# Mutating a nanobody against a blue copper domain protein

A phenylalanine on a loop was the landmark of the site studied here, on a blue (type 1) copper domain-containing protein from a Marinimicrobia bacterium. The site also held a tyrosine, several acidic residues and a mostly polar loop. The binder was a 113-residue nanobody. All structures were modelled, and every effect on binding is a prediction that no experiment has checked.

Target sequence: MISHLEFKLKIFFYFLLIFLFSCDNDDNNDYINSDFIVNVGSYYYNPQHLEIELGQSVRWINSSGFHDVEITSGPISFYLDACSGSCVIGAYTFNQLGTYNYICSISNHAQQGMIGSITVVENIDN

Starting nanobody: DVQLVESGGGLVQPGGSLRLSCAASESISSLPLMAWYRQGPGEQRELVAVIQRSGSTYYADSVKGRFTISRDNAKNMVYLLMSNLRPEDTAVYYCNRNDNSPWGQGTQVTVSS

Predicted complex (target, then binder):
């Protein structure tokens, strides 16, 4: 027999969690105000490996050369168009847990070590 | 895998024009990008031009303003229009996707000076 107190506490917890998640303001159009920056140059992503929380966003900023972002494995595949010189390659808001491995798909850049990863974990405030 | 066949190379005088073609064995409309590369005698293969699925293009500085990349998704073709050719454009030209896919035979372009 489930106690009515335990049931009320569980329902209250679900409503509280729903309100907390509803207040997240990250979305895919936060191109300028991303939570994290990955710096891009010849033949690097910095940081190369980045851990973020569910719902956070990443922006790739290019300083030189012609570089893109192609997800090669992960929960979802996406592609950010290459740009040349000082430019923003793109941004992405991550709404699925897991590790996204990516490369620069230009020429032989991946063979020269231009690879990276994003690991999306559960939010810290749980 | 998509198979790619390059054609349209040949011997041309300086200042001349050529159009290279790349025929794909299957649809290219879903690929993130298509590119042209070239390799001169004793040189490493270098990127020449890129066309992305969005339609945006990139050109190496050495060919900017002289070469134009385009594609025809209905025909599964990628083109490289080369104008005002120079002796330093002499190379074997290859098309490829955006990864480390196997290279084809390419098409020889020779600009005689």
């Amino acid at each position: 027999m489930i106690s009515h107190l335990e049931f009320k506490l569980k329902i209250f917890f679900y409503f509280l969690l729903i309100f907390l998640f509803s207040c997240d303001n990250d979305d895919n159009n936060d191109y300028i105000n991303s939570d994290f920056i990955v710096n891009v140059g010849s033949y690097y992503y910095n940081p190369q490996h980045l851990e973020i929380e569910l719902g956070q966003s990443v922006r790739w900023i290019n300083s030189s050369g012609f570089h893109d972002v192609e997800i090669t494995s992960g929960p979802i595949s996406f592609y950010l168009d290459a740009c040349s010189g000082s430019c923003v390659i793109g941004a992405y808001t991550f709404n699925q847990l897991g590790t996204y491995n990516y490369i620069c798909s230009i020429s032989n850049h991946a063979q020269q070590g231009m690879i990276g990863s994003i690991t999306v974990v559960e939010n810290i405030d749980n | 895998d998509v198979q790619l066949v390059e054609s349209g190379g040949g011997l041309v005088q300086p200042g001349g024009s050529l159009r290279l073609s790349c025929a794909a064995s299957e649809s290219i409309s879903s690929l993130p990008l298509m590119a042209w590369y070239r390799q001169g005698p004793g040189e490493q293969r270098e990127l020449v031009a890129v066309i992305q699925r969005s339609g945006s293009t990139y050109y190496a500085d050495s060919v900017k303003g002289r070469f134009t990349i385009s594609r025809d998704n209905a025909k599964n073709m990628v083109y490289l229009l080369m104008s005002n050719l120079r002796p330093e454009d002499t190379a074997v030209y290859y098309c490829n996707r955006n990864d480390n896919s196997p290279w084809g035979q390419g098409t020889q372009v020779t600009v005689s000076s």

Residues are numbered sequentially along each chain, not by an antibody scheme. In the starting model, the nanobody's L47, V50 and Y58 gathered around target F66, while its CDR1 met Y79 and its CDR3 reached E70, S105 and Q111. Each mutant was compared with the reference, the best design up to that point, beginning with the starting nanobody. All mutations were in the nanobody.

1. Y58L replaced a CDR2 tyrosine that lay against target F66 and S84. The mutation was expected to reduce affinity greatly. No reliable binding pose emerged, perhaps because leucine could not reproduce the broad, flat surface that the ring offered F66.

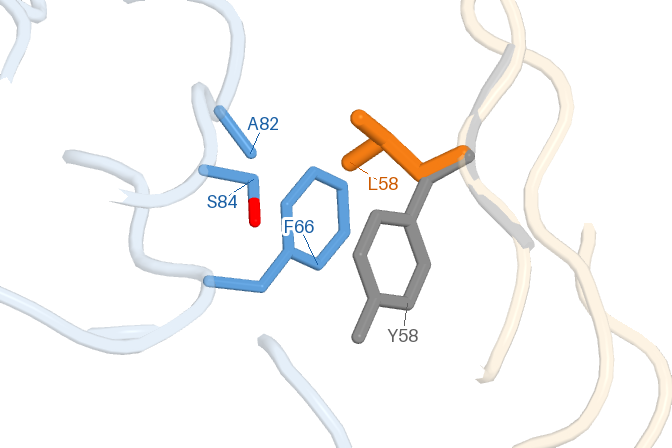
Y58L is overlaid on the reference pose near target F66, A82 and S84, with the old side chain gray, the new one orange and target residues blue. The close-ups each come from a single predicted structure, whose polar contacts are dashed; the description keeps to bonds found in a majority of the models.

2. N100S shortened a CDR3 asparagine that hydrogen-bonded to target Q111. Predicted affinity was essentially unchanged, and the reference was kept. Serine only grazed Q111, suggesting that the hydrogen bond had contributed little.

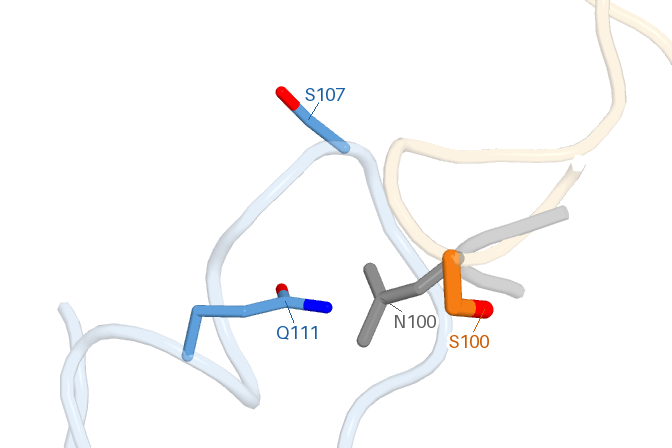
N100S is shown with target S107 and Q111.

3. N98K put lysine in place of a CDR3 asparagine that hydrogen-bonded to target E70 and S105 and rested against the latter. This was expected to reduce affinity. The nanobody's placement became uncertain; a positive charge near E70 apparently did not by itself make up for the amide's contacts.

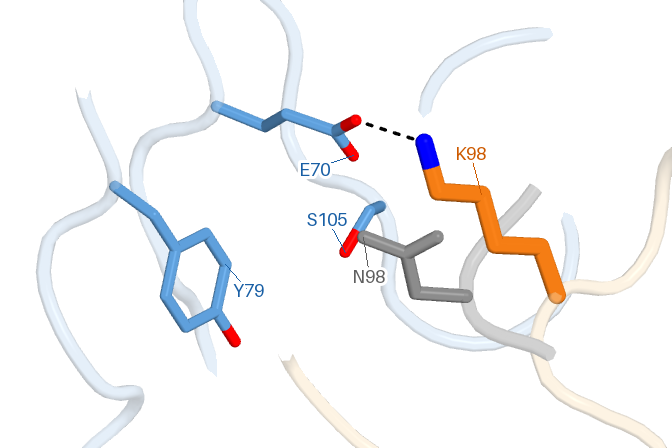
N98K is shown with target E70, Y79 and S105.

4. N98R exchanged the same asparagine, the partner of target E70 and S105, for arginine. Affinity was expected to stay about level, so N98 remained. Arginine formed a salt bridge with E70 and lay against S105. Its flat, hydrogen-bonding tip may have stood in for the amide better than lysine's amine did.

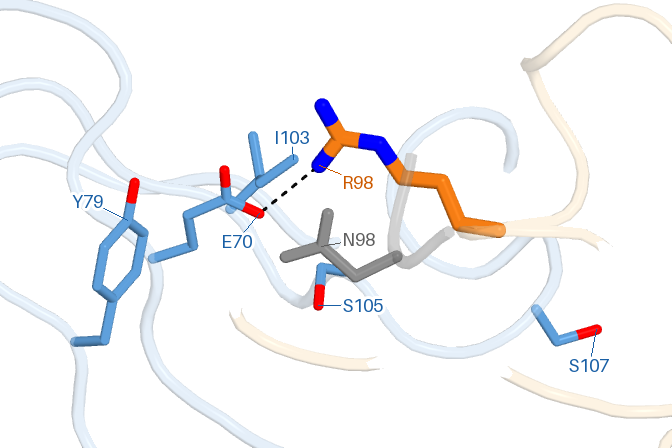
N98R is shown with target E70, Y79, I103, S105 and S107.

5. L33D placed an acid in CDR1, where leucine had lightly brushed target D68, Y79, S105 and I106. A large reduction in affinity was predicted. The mutant had no dependable pose, plausibly because aspartate was repelled by D68 and costly to remove from water.

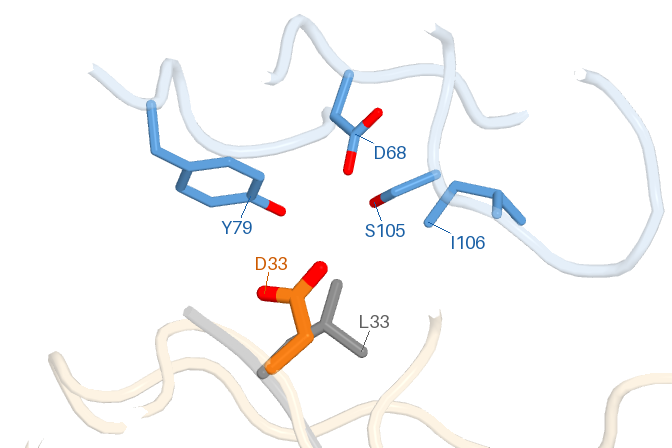
L33D is overlaid on the reference pose near target D68, Y79, S105 and I106.

6. D99E lengthened a CDR3 aspartate that had no consistent contact with the target. The longer acid was expected to reduce affinity. The complex could not be modelled with confidence, and the contacts did not explain the loss.

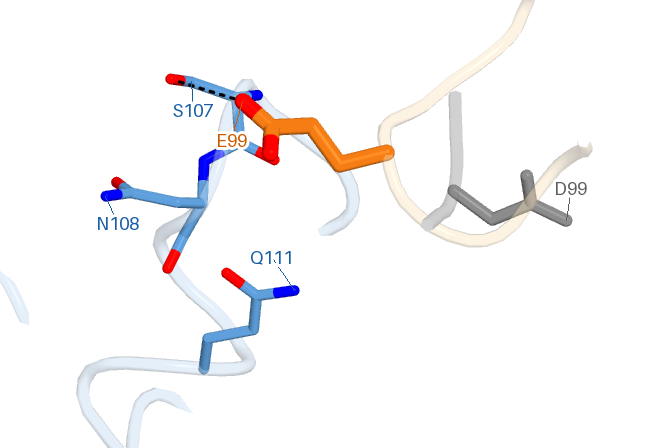
D99E is shown with target S107, N108 and Q111.

7. Y58I swapped the tyrosine beside target F66 and S84 for a branched aliphatic residue. Predicted affinity fell sharply. As with leucine, no convincing pose was found, which suggested that hydrophobicity alone was insufficient here.

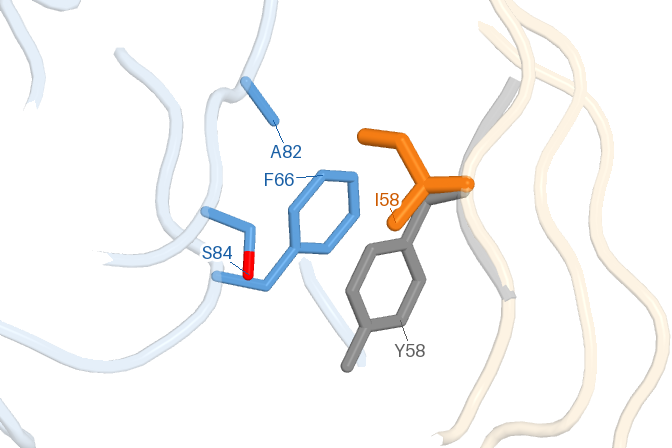
Y58I is overlaid on the reference pose near target F66, A82 and S84.

8. Y58E introduced glutamate where the same ring met target F66 and S84. It was expected to reduce affinity severely. The binding geometry was unresolved, and a carboxylate was probably a poor neighbor for F66. Together, the three replacements pointed to a need for tyrosine's size or aromatic shape.

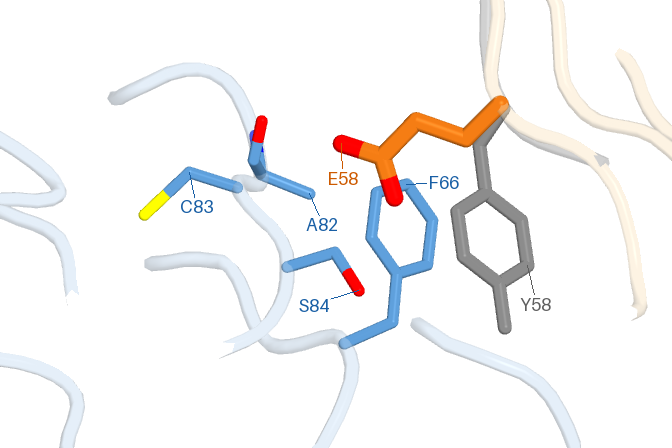
Y58E is overlaid on the reference pose near target F66, A82, C83 and S84.

9. S54K replaced a small CDR2 serine that hydrogen-bonded to target D81. The mutant was expected to lose much affinity. It found no settled pose despite the opposite charges, possibly because lysine was too long for a contact made at serine's short reach.

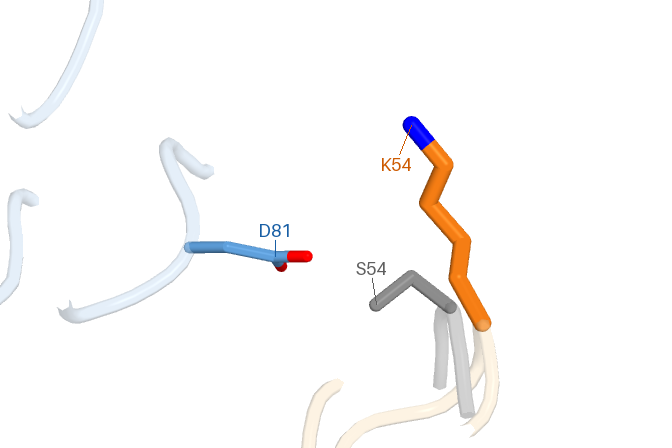
S54K is overlaid on the reference pose near target D81.

10. L33N substituted a neutral amide for the leucine that skimmed target D68, Y79, S105 and I106. Reduced affinity was predicted, though less drastically than with aspartate. The pose was again uncertain. Charge therefore seemed only part of the earlier problem, and losing nonpolar surface may also have mattered.

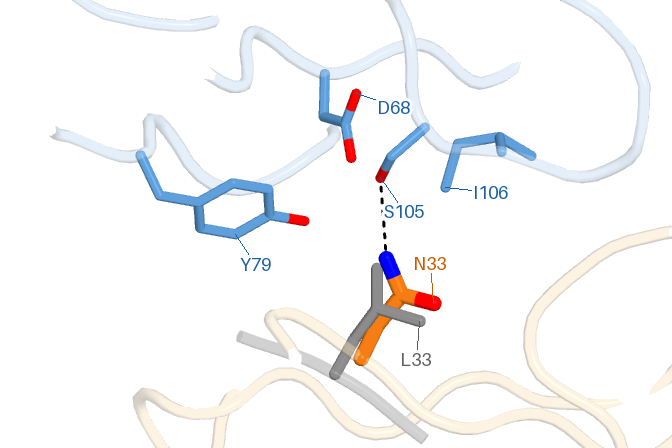
L33N is shown with target D68, Y79, S105 and I106.

11. N98F set an aromatic ring where asparagine hydrogen-bonded to target E70 and S105. This was expected to reduce affinity steeply. No trustworthy complex resulted, perhaps because the bulky ring offered neither residue a hydrogen bond.

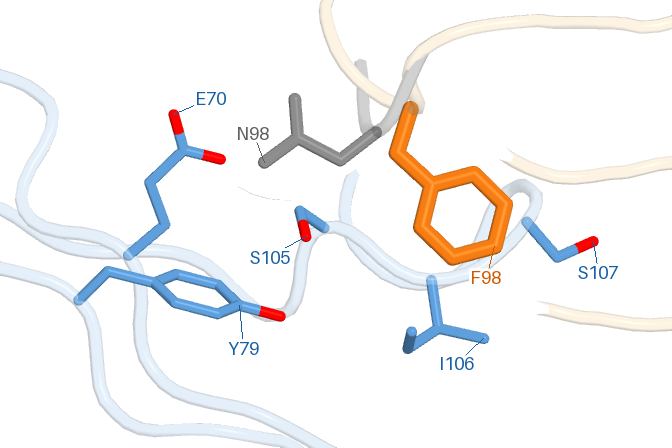
N98F is overlaid on the reference pose near target E70, Y79, S105, I106 and S107.

12. P32H changed a CDR1 proline that rested on target Y79. The mutation was expected to enhance affinity greatly, and this mutant became the reference. Histidine kept the Y79 contact and also reached target E70. Its polar aromatic ring probably suited a spot bordered by a tyrosine and an acid, although removing proline may also have freed the loop.

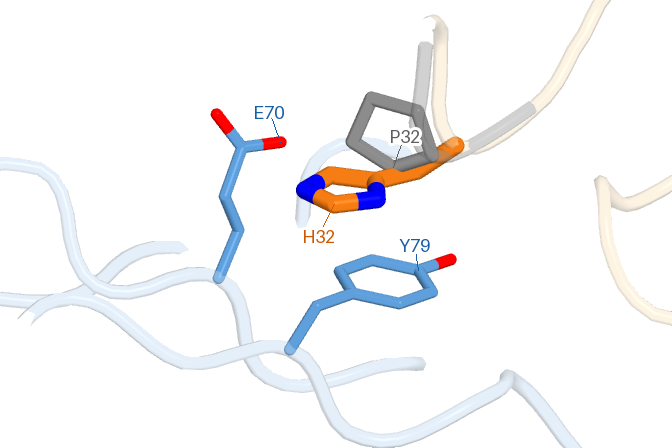
P32H is shown with target E70 and Y79.

13. L33Y, made on the P32H reference, enlarged the leucine that sat loosely by target D68, Y79, S105 and I106. Enhanced affinity was predicted, making P32H/L33Y the reference. Tyrosine pressed against S105 and I106 and hydrogen-bonded to the S105 backbone. This closer fit apparently outweighed losses elsewhere: nanobody H32 left target E70, Q52 lost its hydrogen bond to target Y79, and D99 lost a backbone hydrogen bond to target S107.

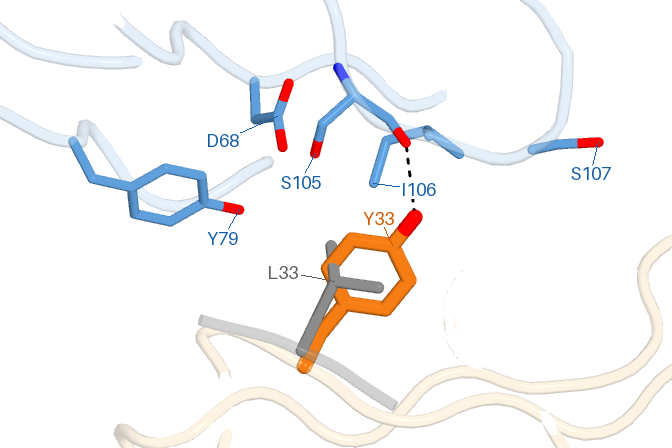
L33Y is shown with target D68, Y79, S105, I106 and S107.

14. V50F added bulk to a CDR2 valine in contact with target F66. It was expected to reduce affinity sharply, and valine was retained. The mutant could not be placed reliably. With nanobody Y58 already against F66, there may have been no room for another ring.

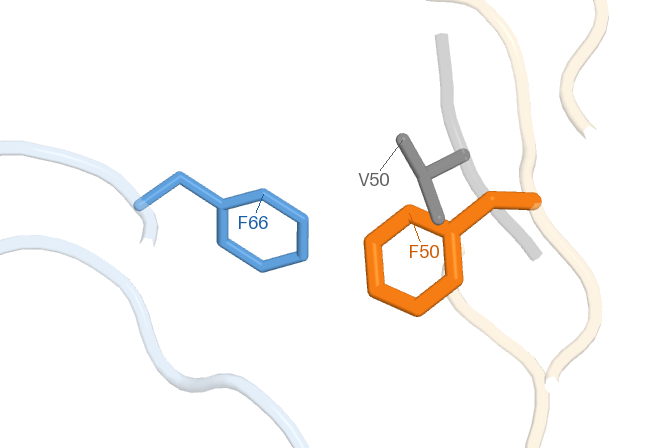
V50F is shown with target F66.

15. Q52R replaced a CDR2 glutamine that lay along target D81 and A82 and hydrogen-bonded to the A82 backbone. Predicted affinity dropped far below that of the reference. No clear pose emerged; arginine may have disrupted a precise backbone contact that attraction to D81 could not replace.

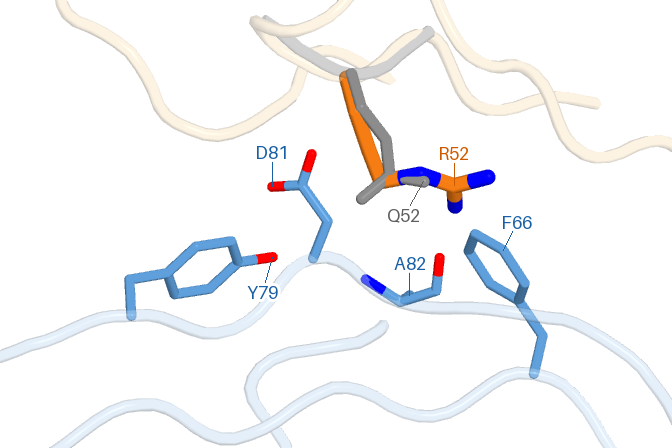
Q52R is overlaid on the reference pose near target F66, Y79, D81 and A82.

16. D99W put tryptophan in place of the CDR3 aspartate, which in this reference only grazed target S107, N108 and Q111. The mutation was expected to enhance affinity and was carried forward. Tryptophan lay against S107 and N108, and the nanobody's framework L47 gained contact with S107. Meanwhile, nanobody R97 lost a salt bridge to target E70, and N98 lost its contact with S107 and its hydrogen bond to the target's S105 backbone. The broad indole probably compensated by covering loop surface that an acid could not.

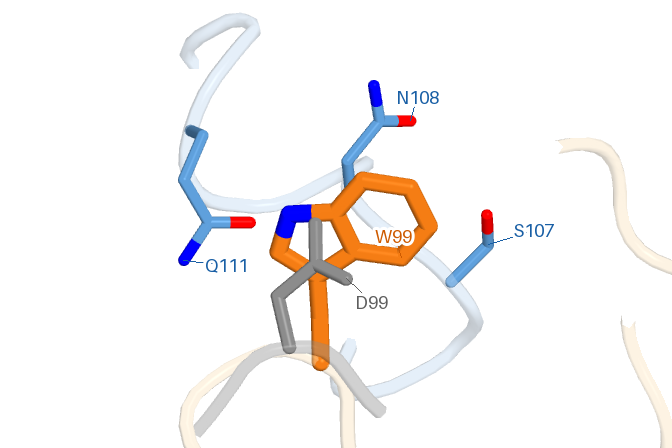
D99W is shown with target S107, N108 and Q111.

The best design overall was P32H/L33Y/D99W. Its interface was modelled with confidence, and the mutations together were expected to enhance affinity greatly over the starting nanobody.

Final nanobody: DVQLVESGGGLVQPGGSLRLSCAASESISSLHYMAWYRQGPGEQRELVAVIQRSGSTYYADSVKGRFTISRDNAKNMVYLLMSNLRPEDTAVYYCNRNWNSPWGQGTQVTVSS

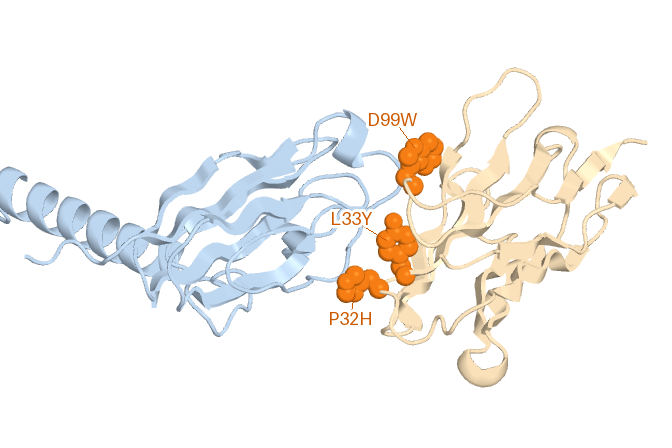
The final complex is shown with the target pale blue, the nanobody pale orange and the side chains of P32H/L33Y/D99W as orange spheres.

For this target, the predictions favored rings with a polar group at three nanobody positions: H32 against target Y79, Y33 against S105 and I106, and W99 against S107 and N108. Framework Y37 and L47 also met target S107. In CDR2, the predictions favored keeping compact V50 and aromatic Y58 against target F66, Q52 on the target's A82 backbone, and a small serine at position 54. Nanobody position 98 accepted asparagine or arginine, and position 100 asparagine or serine.

The models argued against aliphatic or acidic replacements for Y58, short polar residues at 33, glutamate at 99, phenylalanine at 50 or 98, and lysine at 98. The target's acids were also a poor guide on their own: none of the lysines or arginines introduced near E70 or D81 was expected to enhance affinity.